Engineer: The surface this binder covers combines hydrophobic helix faces, several strands, and loops rich in aromatics and prolines. It belongs to a Crp family transcriptional regulator from Methylacidiphilum.

The target sequence: MNLLELQLSEHPFLKGIKEEYIKKLSTIASHVSYKAQGYLFWEGQKADQFFLIQKGFIALECYFPDRGVRTLQTISAGHVVGWSWICPPFLWHFSARVIEPVDALVFDALQLRQMMEEDHSLGYELTKRIIPLILERLQATRLQFLDIYGQPHAD

The starting 73-residue minibinder: HSVYKDFHALIMDLVEEHINSLDFSGDDRRELHDYVALMRELGEDPEDEEIAARLREAFRASPVIKLVFVVLQ

Predicted starting complex, target first:
């Protein structure tokens, strides 16, 4: 097992996945480092990547007409970022700012979708792992809405 | 049979169930459901630039759409 395969197998998102799938995923993954105050992506850019966060701290930022730029979520080691490649028009809806230097395992979204279509068991395994994460974030969204819109914001 | 389309459809169903389970105003709820309807329509024809532009503009302009769809990051 090479270094990239080991890094993939140790990430919580892929814990316990078949070694056969780790080998396939490693063919379309790369390790990337990001400096603090840099960005993984910007709102409006093409959403063509999926990120497994190994180290660091990320703020998901969004512009609100009445409130300016607000941090809606923070993402840290052991978590994932980048679901916009699932939903047309495949554009980033938020910017992802690096708070503390990030190491990530990064997938090209087009290649990932193609792999899921060519290997349905892998495709459904990834779906099964993503759904609980989406549900968790959906449940958290109500609290952030109240935090932003439950009080007057002084500009 | 497309795993990607199954995945997209499942996400749209989950988002709609979530919207319905929360105590949004009638106007906000309608706005959110209209957005999901456009997303489903674009999912069937991803090359439809007119619908894509409508989605992009709605997302830019709407605080409630932004908050609900943060999960897609």
């Amino acid at each position: 097992m090479n270094l990239l395969e080991l890094q993939l197998s140790e990430h919580p998102f892929l814990k316990g996945i078949k070694e056969e799938y780790i080998k396939k995923l490693s063919t379309i993954a790369s390790h990337v480092s990001y400096k603090a105050q840099g960005y993984l992506f910007w709102e409006g850019q093409k959403a063509d990547q999926f990120f497994l966060i190994q180290k660091g701290f990320i703020a998901l930022e969004c512009y609100f007409p009445d409130r300016g730029v607000r941090t809606l979520q923070t993402i840290s080691a052991g978590h994932v970022v980048g679901w916009s490649w699932i939903c047309p028009p495949f554009l980033w809806h938020f910017s992802a700012r690096v708070i503390e230097p990030v190491d990530a395992l990064v997938f090209d979204a087009l290649q990932l979708r193609q792999m899921m279509e060519e290997d349905h068991s892998l495709g459904y395994e990834l779906t099964k792992r993503i759904i609980p994460l989406i549900l968790e974030r959906l449940q958290a969204t109500r609290l952030q809405f109240l935090d932003i819109y439950g009080q007057p914001h002084a500009d | 049979h497309s795993v990607y389309k199954d995945f997209h459809a499942l996400i749209m169903d989950l988002v709609e169930e979530h919207i319905n389970s929360l105590d949004f105003s009638g106007d906000d709820r309608r706005e959110l459901h209209d957005y999901v309807a456009l997303m489903r329509e674009l999912g069937e024809d991803p090359e439809d630039e007119e619908i894509a532009a409508r989605l992009r503009e709605a997302f830019r302009a709407s605080p409630v759409i932004k908050l609900v769809f943060v999960v897609l990051q």

Analyst: All structures and outcomes here are computed predictions, with no assay behind them. Each design is compared with its parent, the best design so far.

Engineer: With phenylalanine in place of both the binder's Leu14 and Val71, is predicted binding stronger or weaker?

Analyst: Neither; about equal, so the parent stays. In helix 1, position 14 still meets target Ile131 and Leu135. In helix 4, position 71 still meets target Ile134, Arg137 and Leu138. The rings reach the same partners as the smaller side chains.

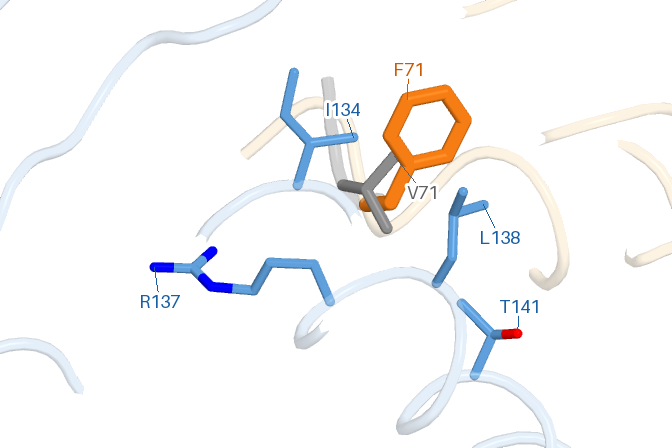
Phenylalanine (orange) in place of Val71 (gray), with target Ile134, Arg137 and Leu138 (blue). Dashes in these pictures mark polar contacts in a single prediction; the description keeps to bonds found in a majority of the models.

Engineer: Is phenylalanine in place of Leu67 a predicted improvement?

Analyst: No, roughly equal, and it is not kept. This helix 4 position holds on to target Phe145 while exchanging target Gln144 and Tyr149 for Thr141, apparently an even trade.

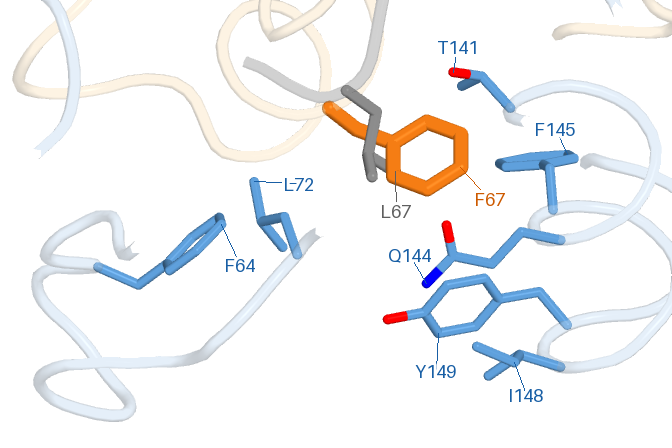
Phenylalanine in place of Leu67, with target Thr141, Gln144, Phe145 and Tyr149.

Engineer: With glutamate in place of the binder's last residue, Gln73, do we lose predicted affinity?

Analyst: No, we gain it, and this becomes the parent. Glutamate keeps glutamine's hydrogen bonds to target Gly82 and Ser84 and loses the one to Trp83. It adds bonds to the target backbone at Ser84, His93 and Phe94, plus one from its own backbone to target Arg137. Carboxylates accept backbone hydrogen bonds well, which may explain the gain.

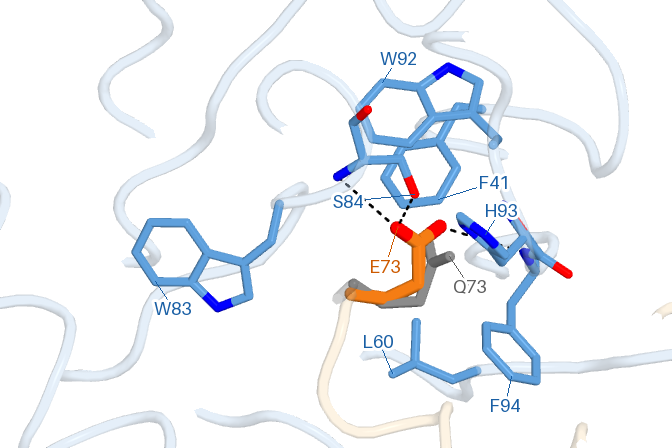
Glutamate in place of Gln73, with target Trp83, Ser84, His93 and Phe94.

Engineer: Does aspartate in place of Glu73 strengthen, weaken or preserve binding?

Analyst: Preserves it, by this prediction, so glutamate stays. The shorter acid loses packing against target Leu60 and His93 but retains the hydrogen bonds, suggesting that those matter more for an acid here.

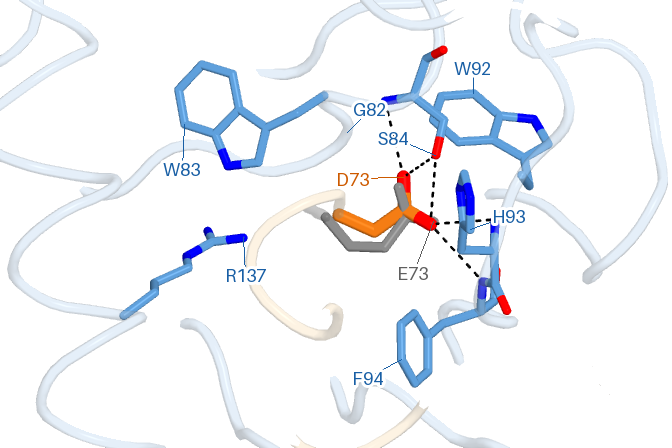
Aspartate in place of Glu73, with target Gly82, Ser84, His93 and Phe94.

Engineer: With tyrosine in place of His18 and glutamate in place of Ala61, is binding expected to be more or less avid?

Analyst: Equally avid, and neither is kept. Either ring at 18, in helix 1, lies against target Leu138 and Arg142. Position 61, in helix 3, only grazes target Pro65 before and after.

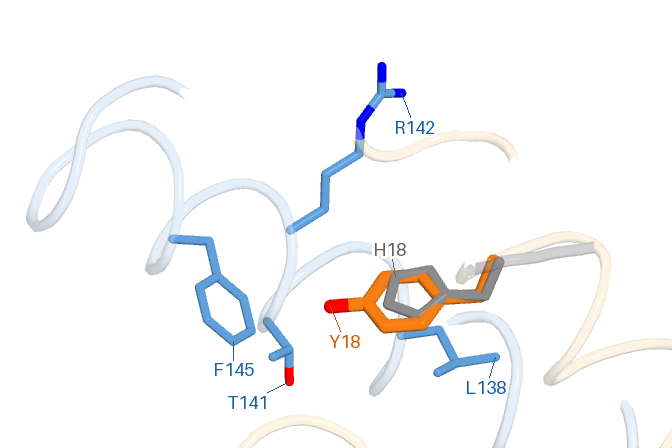
Tyrosine in place of His18, with target Leu138 and Arg142.

Engineer: Phenylalanine in place of Asp6: stronger or weaker in the model?

Analyst: About equal, leaving the parent unchanged. This helix 1 position swaps a hydrogen bond to target Tyr124 for packing against it, and the two seem similar in value.

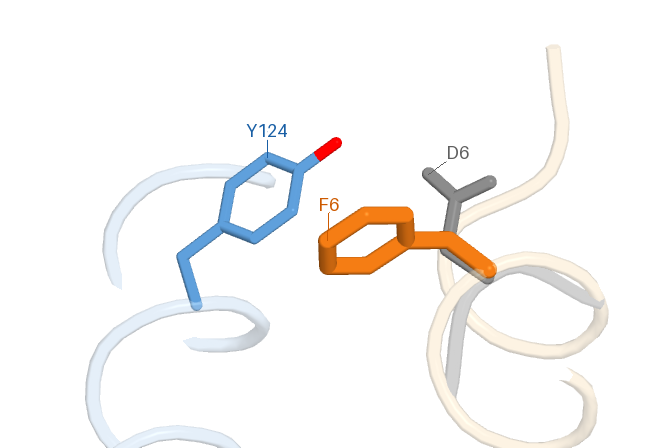
Phenylalanine in place of Asp6, with target Tyr124.

Engineer: Is methionine in place of Tyr4 predicted to improve on the parent?

Analyst: Yes, and it carries forward. In helix 1, tyrosine rests on target Ile86 and Phe90. Methionine gives up the latter but reaches target Trp85, Ile86, Arg113, Met116 and Glu117, keeping its backbone bond to that glutamate. A flexible hydrophobic chain probably fits between this loop and helix better than a rigid ring.

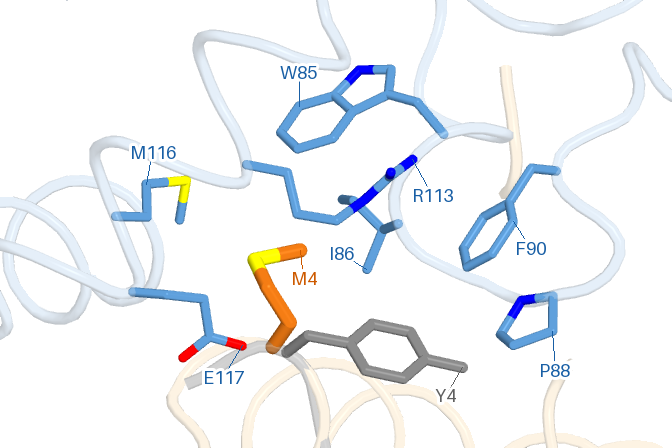
Methionine in place of Tyr4, with target Trp85, Ile86, Arg113, Met116 and Glu117.

Engineer: With arginine in place of Val3 and serine in place of Ala52, do we lose affinity?

Analyst: No, predicted affinity holds, and the parent stays. In helix 1, arginine hydrogen-bonds to target His120 but gives up valine's packing against target Met116, Gly123 and Tyr124. In helix 3, serine loosens the contact with target Pro89. Gains and losses may cancel.

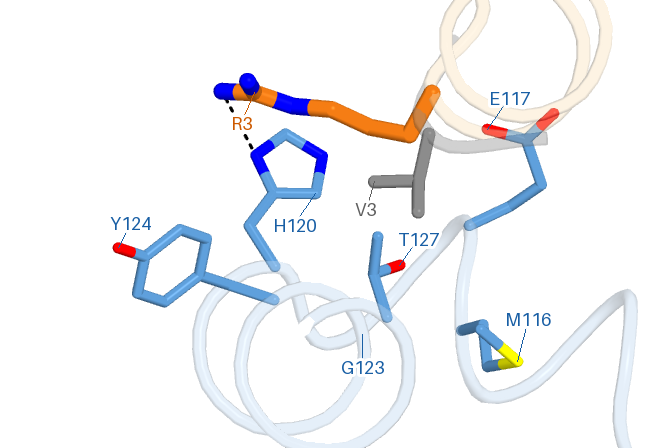
Arginine in place of Val3, with target Met116, His120, Gly123 and Tyr124.

Engineer: What is your estimate for arginine in place of Ser2 with tryptophan in place of Val15?

Analyst: The pair greatly weakens predicted binding and is dropped. Just before helix 1, arginine loses serine's hydrogen bond to target Glu117, despite the complementary charge. Within the helix, tryptophan presses against target Leu138, which valine hardly reaches, while binder His18 loses its bond to that residue's backbone. Either change could be responsible.

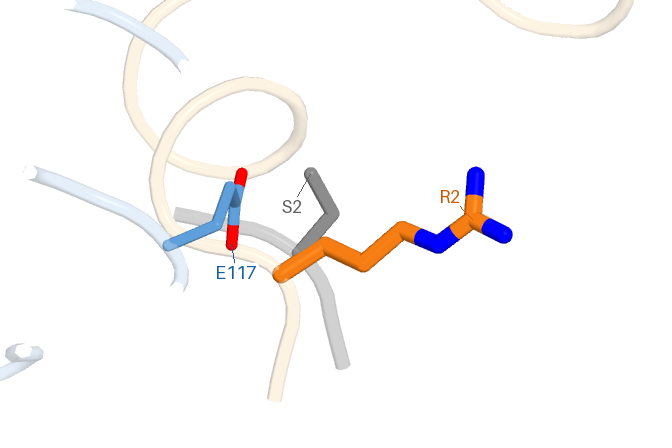
Arginine in place of Ser2, with target Glu117.

Engineer: Does a design with arginine in place of Met39 and phenylalanine in place of Leu55 bind more or less avidly?

Analyst: Far less avidly in the prediction, so neither stays. In helix 2, arginine loses methionine's packing against target Cys87. In helix 3, phenylalanine settles against target Pro89 and His93, where leucine only skims the loop. A charge beside this largely nonpolar patch may be costly, but the two effects cannot be separated.

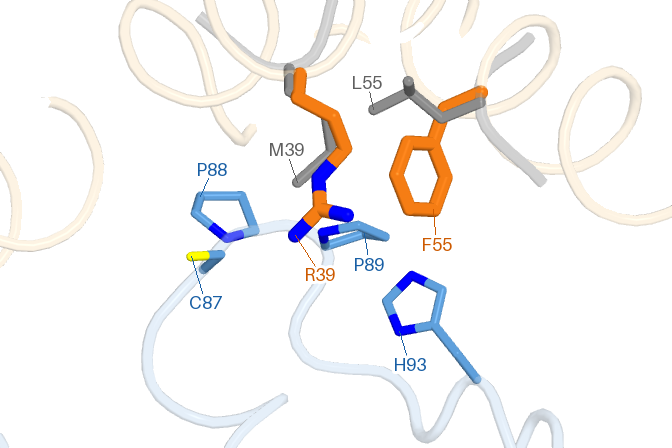
Arginine in place of Met39 and phenylalanine in place of Leu55, with target Cys87, Pro88, Pro89 and His93.

Engineer: Alanine in place of Val71 with lysine in place of Glu73: stronger or weaker?

Analyst: Stronger, as modelled, making this the parent. Alanine leaves valine's partners, target Ile134, Arg137 and Leu138, for Thr141. Lysine gives up the acid's bonds to target Ser84 and His93, lies along target Leu60, Gln73, Ile75 and Arg137, and bonds to the backbone of target Thr74. The binder's tail seems to find a different seat, though neither change can be credited alone.

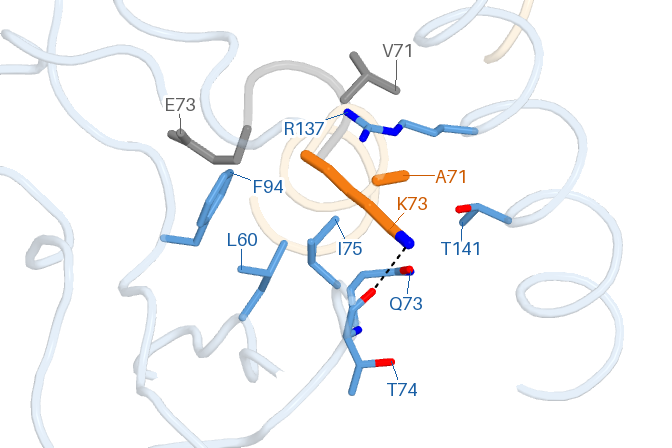
Alanine in place of Val71 and lysine in place of Glu73, with target Thr74, Ile75, Arg137 and Thr141.

Engineer: Is serine in place of Phe69 a predicted improvement?

Analyst: No, a large step backward, and it is discarded. From helix 4, phenylalanine contacts target Trp83 and His93, and its backbone bonds to that tryptophan. Serine retains only the histidine contact, and binder Tyr35 and Met39 lose their links to the same pair. The ring plausibly organizes this cluster.

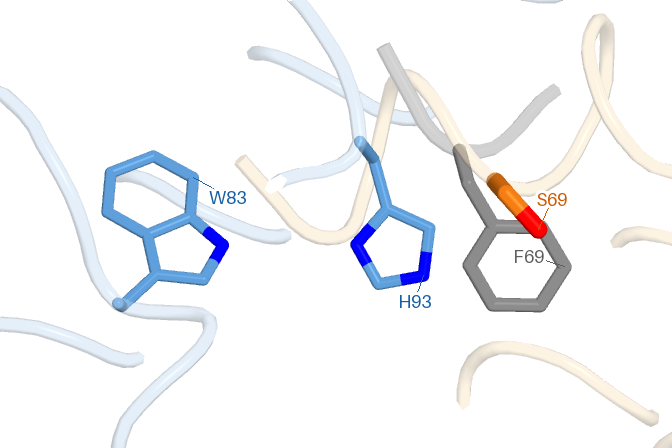
Serine in place of Phe69, with target Trp83 and His93.

Engineer: With tryptophan in place of Phe24 and alanine in place of Tyr35, do we lose affinity?

Analyst: Yes, predicted affinity falls sharply, so the parent stands. Loop position 24 keeps target Phe145 but loses target Tyr149. In helix 2, alanine cannot make tyrosine's hydrogen bond to target His93. Either loss could matter.

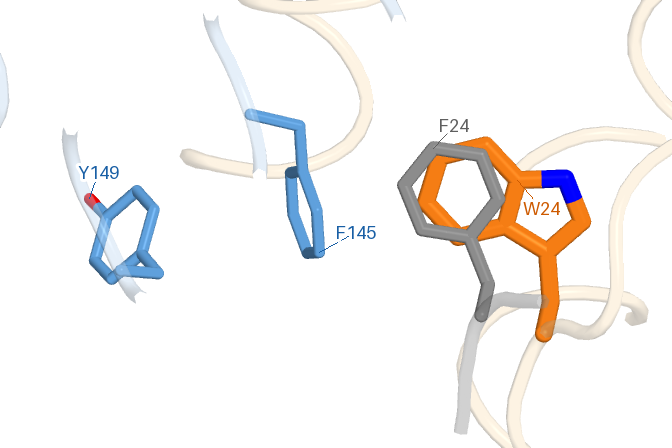
Tryptophan in place of Phe24, with target Phe145 and Tyr149.

Engineer: Does alanine in place of Lys66 strengthen, weaken or preserve binding?

Analyst: Weakens it greatly, by this prediction, so lysine stays. From helix 4, lysine forms a salt bridge with target Glu43, bonds to the backbone of target Tyr63, and lies along target Cys62 through Phe64. Alanine keeps only the last contact. Both length and charge probably count.

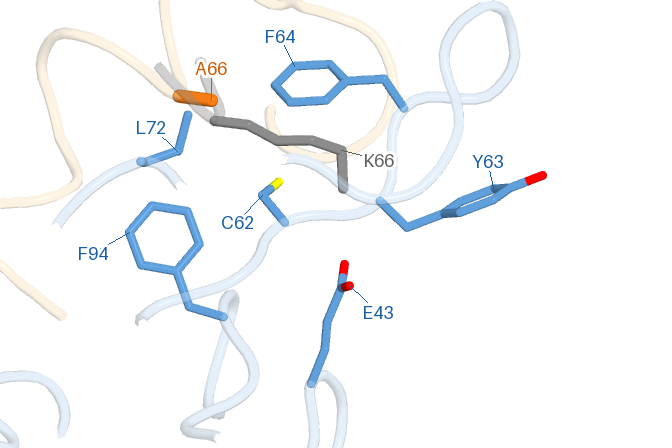
Alanine in place of Lys66, with target Glu43, Cys62, Tyr63 and Phe64.

Engineer: With tyrosine in place of Leu10, is modelled binding more or less avid?

Analyst: Far less avid, and leucine remains. Both touch target Ile131 from helix 1, but with tyrosine, binder Leu14 loses target Ile131 and Ile134. The larger ring may disturb its neighbor's fit.

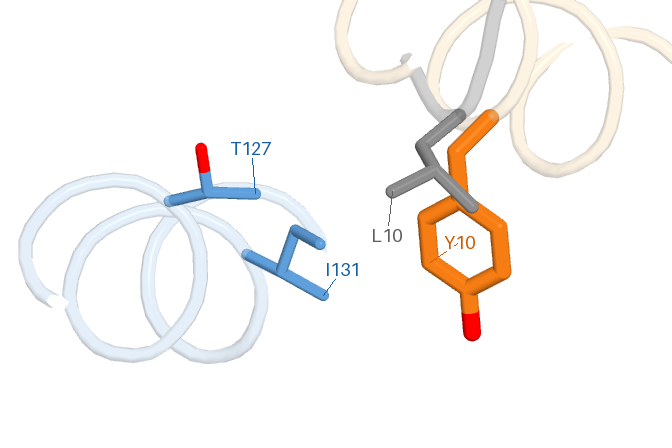
Tyrosine in place of Leu10, with target Thr127 and Ile131.

Engineer: Tyrosine in place of Phe7: stronger or weaker?

Analyst: Much weaker, as computed, so it is dropped. Phenylalanine, in helix 1, sits among target Ile86, Met116, Thr127, Ile130 and Ile131. Tyrosine bonds to the backbone of target Tyr124 but loses the isoleucines. Satisfying the hydroxyl may pull the ring from its hydrophobic pocket.

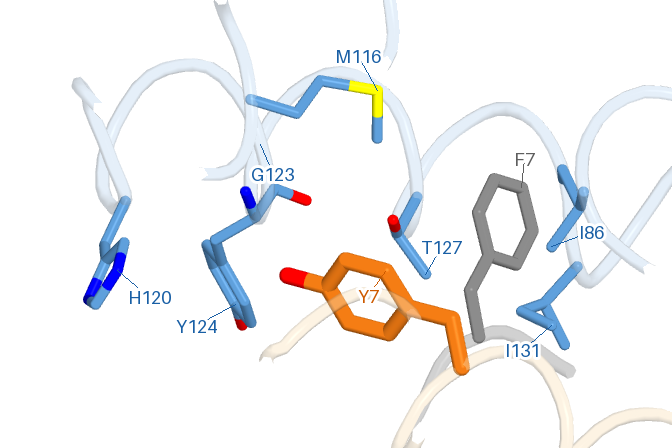
Tyrosine in place of Phe7, with target Ile86, Met116, Tyr124, Thr127 and Ile131.

Engineer: Is leucine in place of both His1 and Val70 a predicted improvement?

Analyst: No, a step backward, and neither is kept. The binder's first residue loses its hydrogen bond to target Tyr124. In helix 4, position 70 keeps target Cys62, Leu72 and Phe94 but loses target Gln73. The cost could come from either end.

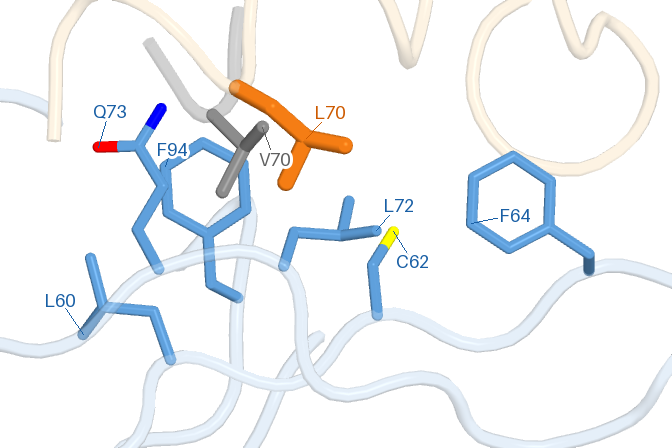
Leucine in place of Val70, with target Cys62, Leu72, Gln73 and Phe94.

Engineer: With methionine in place of Ser25, do we lose affinity?

Analyst: Yes, predicted affinity falls steeply, so serine stays. This loop position goes from brushing target Tyr149 to packing against it and bonding through its backbone, which does not explain the drop. Elsewhere, binder Tyr35 and Met39 lose target His93 and Trp83, respectively, possibly reflecting a wider shift.

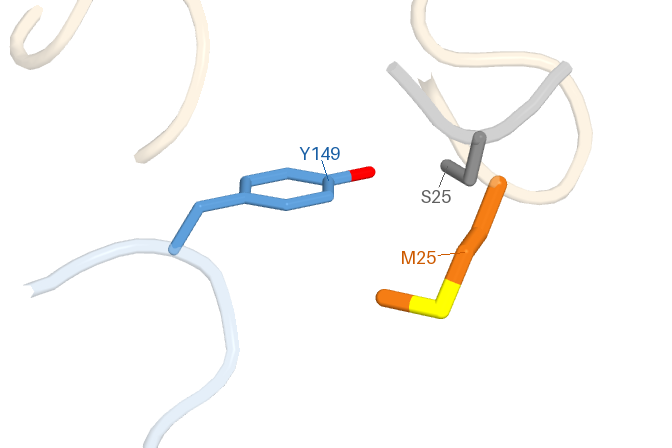
Methionine in place of Ser25, with target Tyr149.

Engineer: What is your estimate for phenylalanine in place of the binder's Leu72?

Analyst: It greatly weakens predicted binding and is not kept. Leucine, in helix 4, spans target Trp83, Ile134 and Leu138, with a backbone bond to Arg137. Phenylalanine instead meets target Trp83, Cys87 and His93, with a backbone bond to Ser84. It apparently gives up a bridge between the target's loop and helix.

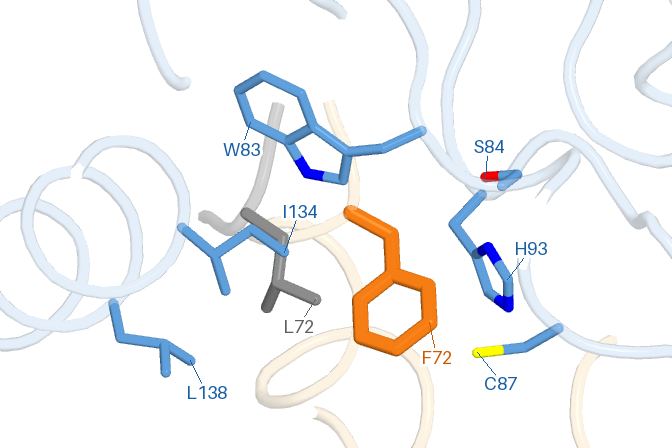
Phenylalanine in place of Leu72, with target Trp83, Cys87, His93, Ile134 and Leu138.

Engineer: Which design ranks best overall?

Analyst: The one with methionine in place of Tyr4, alanine in place of Val71 and lysine in place of Gln73. Its predicted binding is far better than the starting design's, and its interface is modelled with confidence.

Its sequence: HSVMKDFHALIMDLVEEHINSLDFSGDDRRELHDYVALMRELGEDPEDEEIAARLREAFRASPVIKLVFVALK

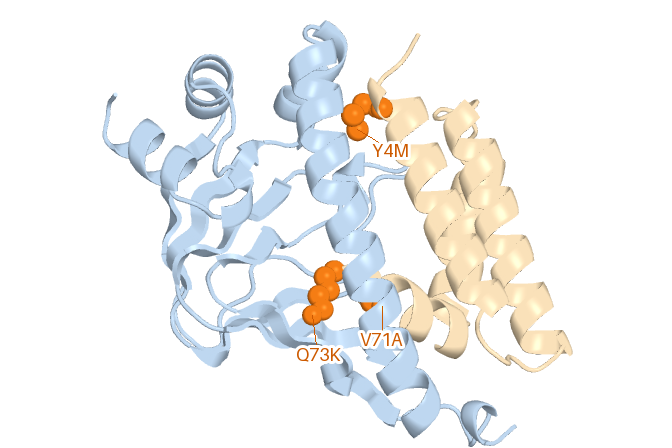
The final complex, with the target pale blue, the binder pale orange and side chains that differ from the start as orange spheres.

Engineer: What does this target want from a binder?

Analyst: The predictions favor well-fitted hydrophobic side chains along helix 1: flexible Met4 between the target's loop and helix, Phe7 among its isoleucines, and Leu10 against target Ile131. In helix 4, they favor a long positive chain at 66 for target Glu43, an aromatic ring at 69 for target Trp83 and His93, and a bridging leucine at 72. At the tail, an acid at 73 outranks glutamine, while Ala71 paired with Lys73 ranks higher still.

Binder positions 3, 6, 14, 18 and 67 tolerate the alternatives tried. Paired changes suggest, less directly, keeping the hydrogen bonds of binder His1, Ser2 and Tyr35 and the packing of Phe24, Met39 and Val70. The predictions disfavor tyrosine at 7 or 10, methionine at 25, phenylalanine at 72, and small side chains at 66 or 69. Here, a new local contact can come at the price of the surrounding fit.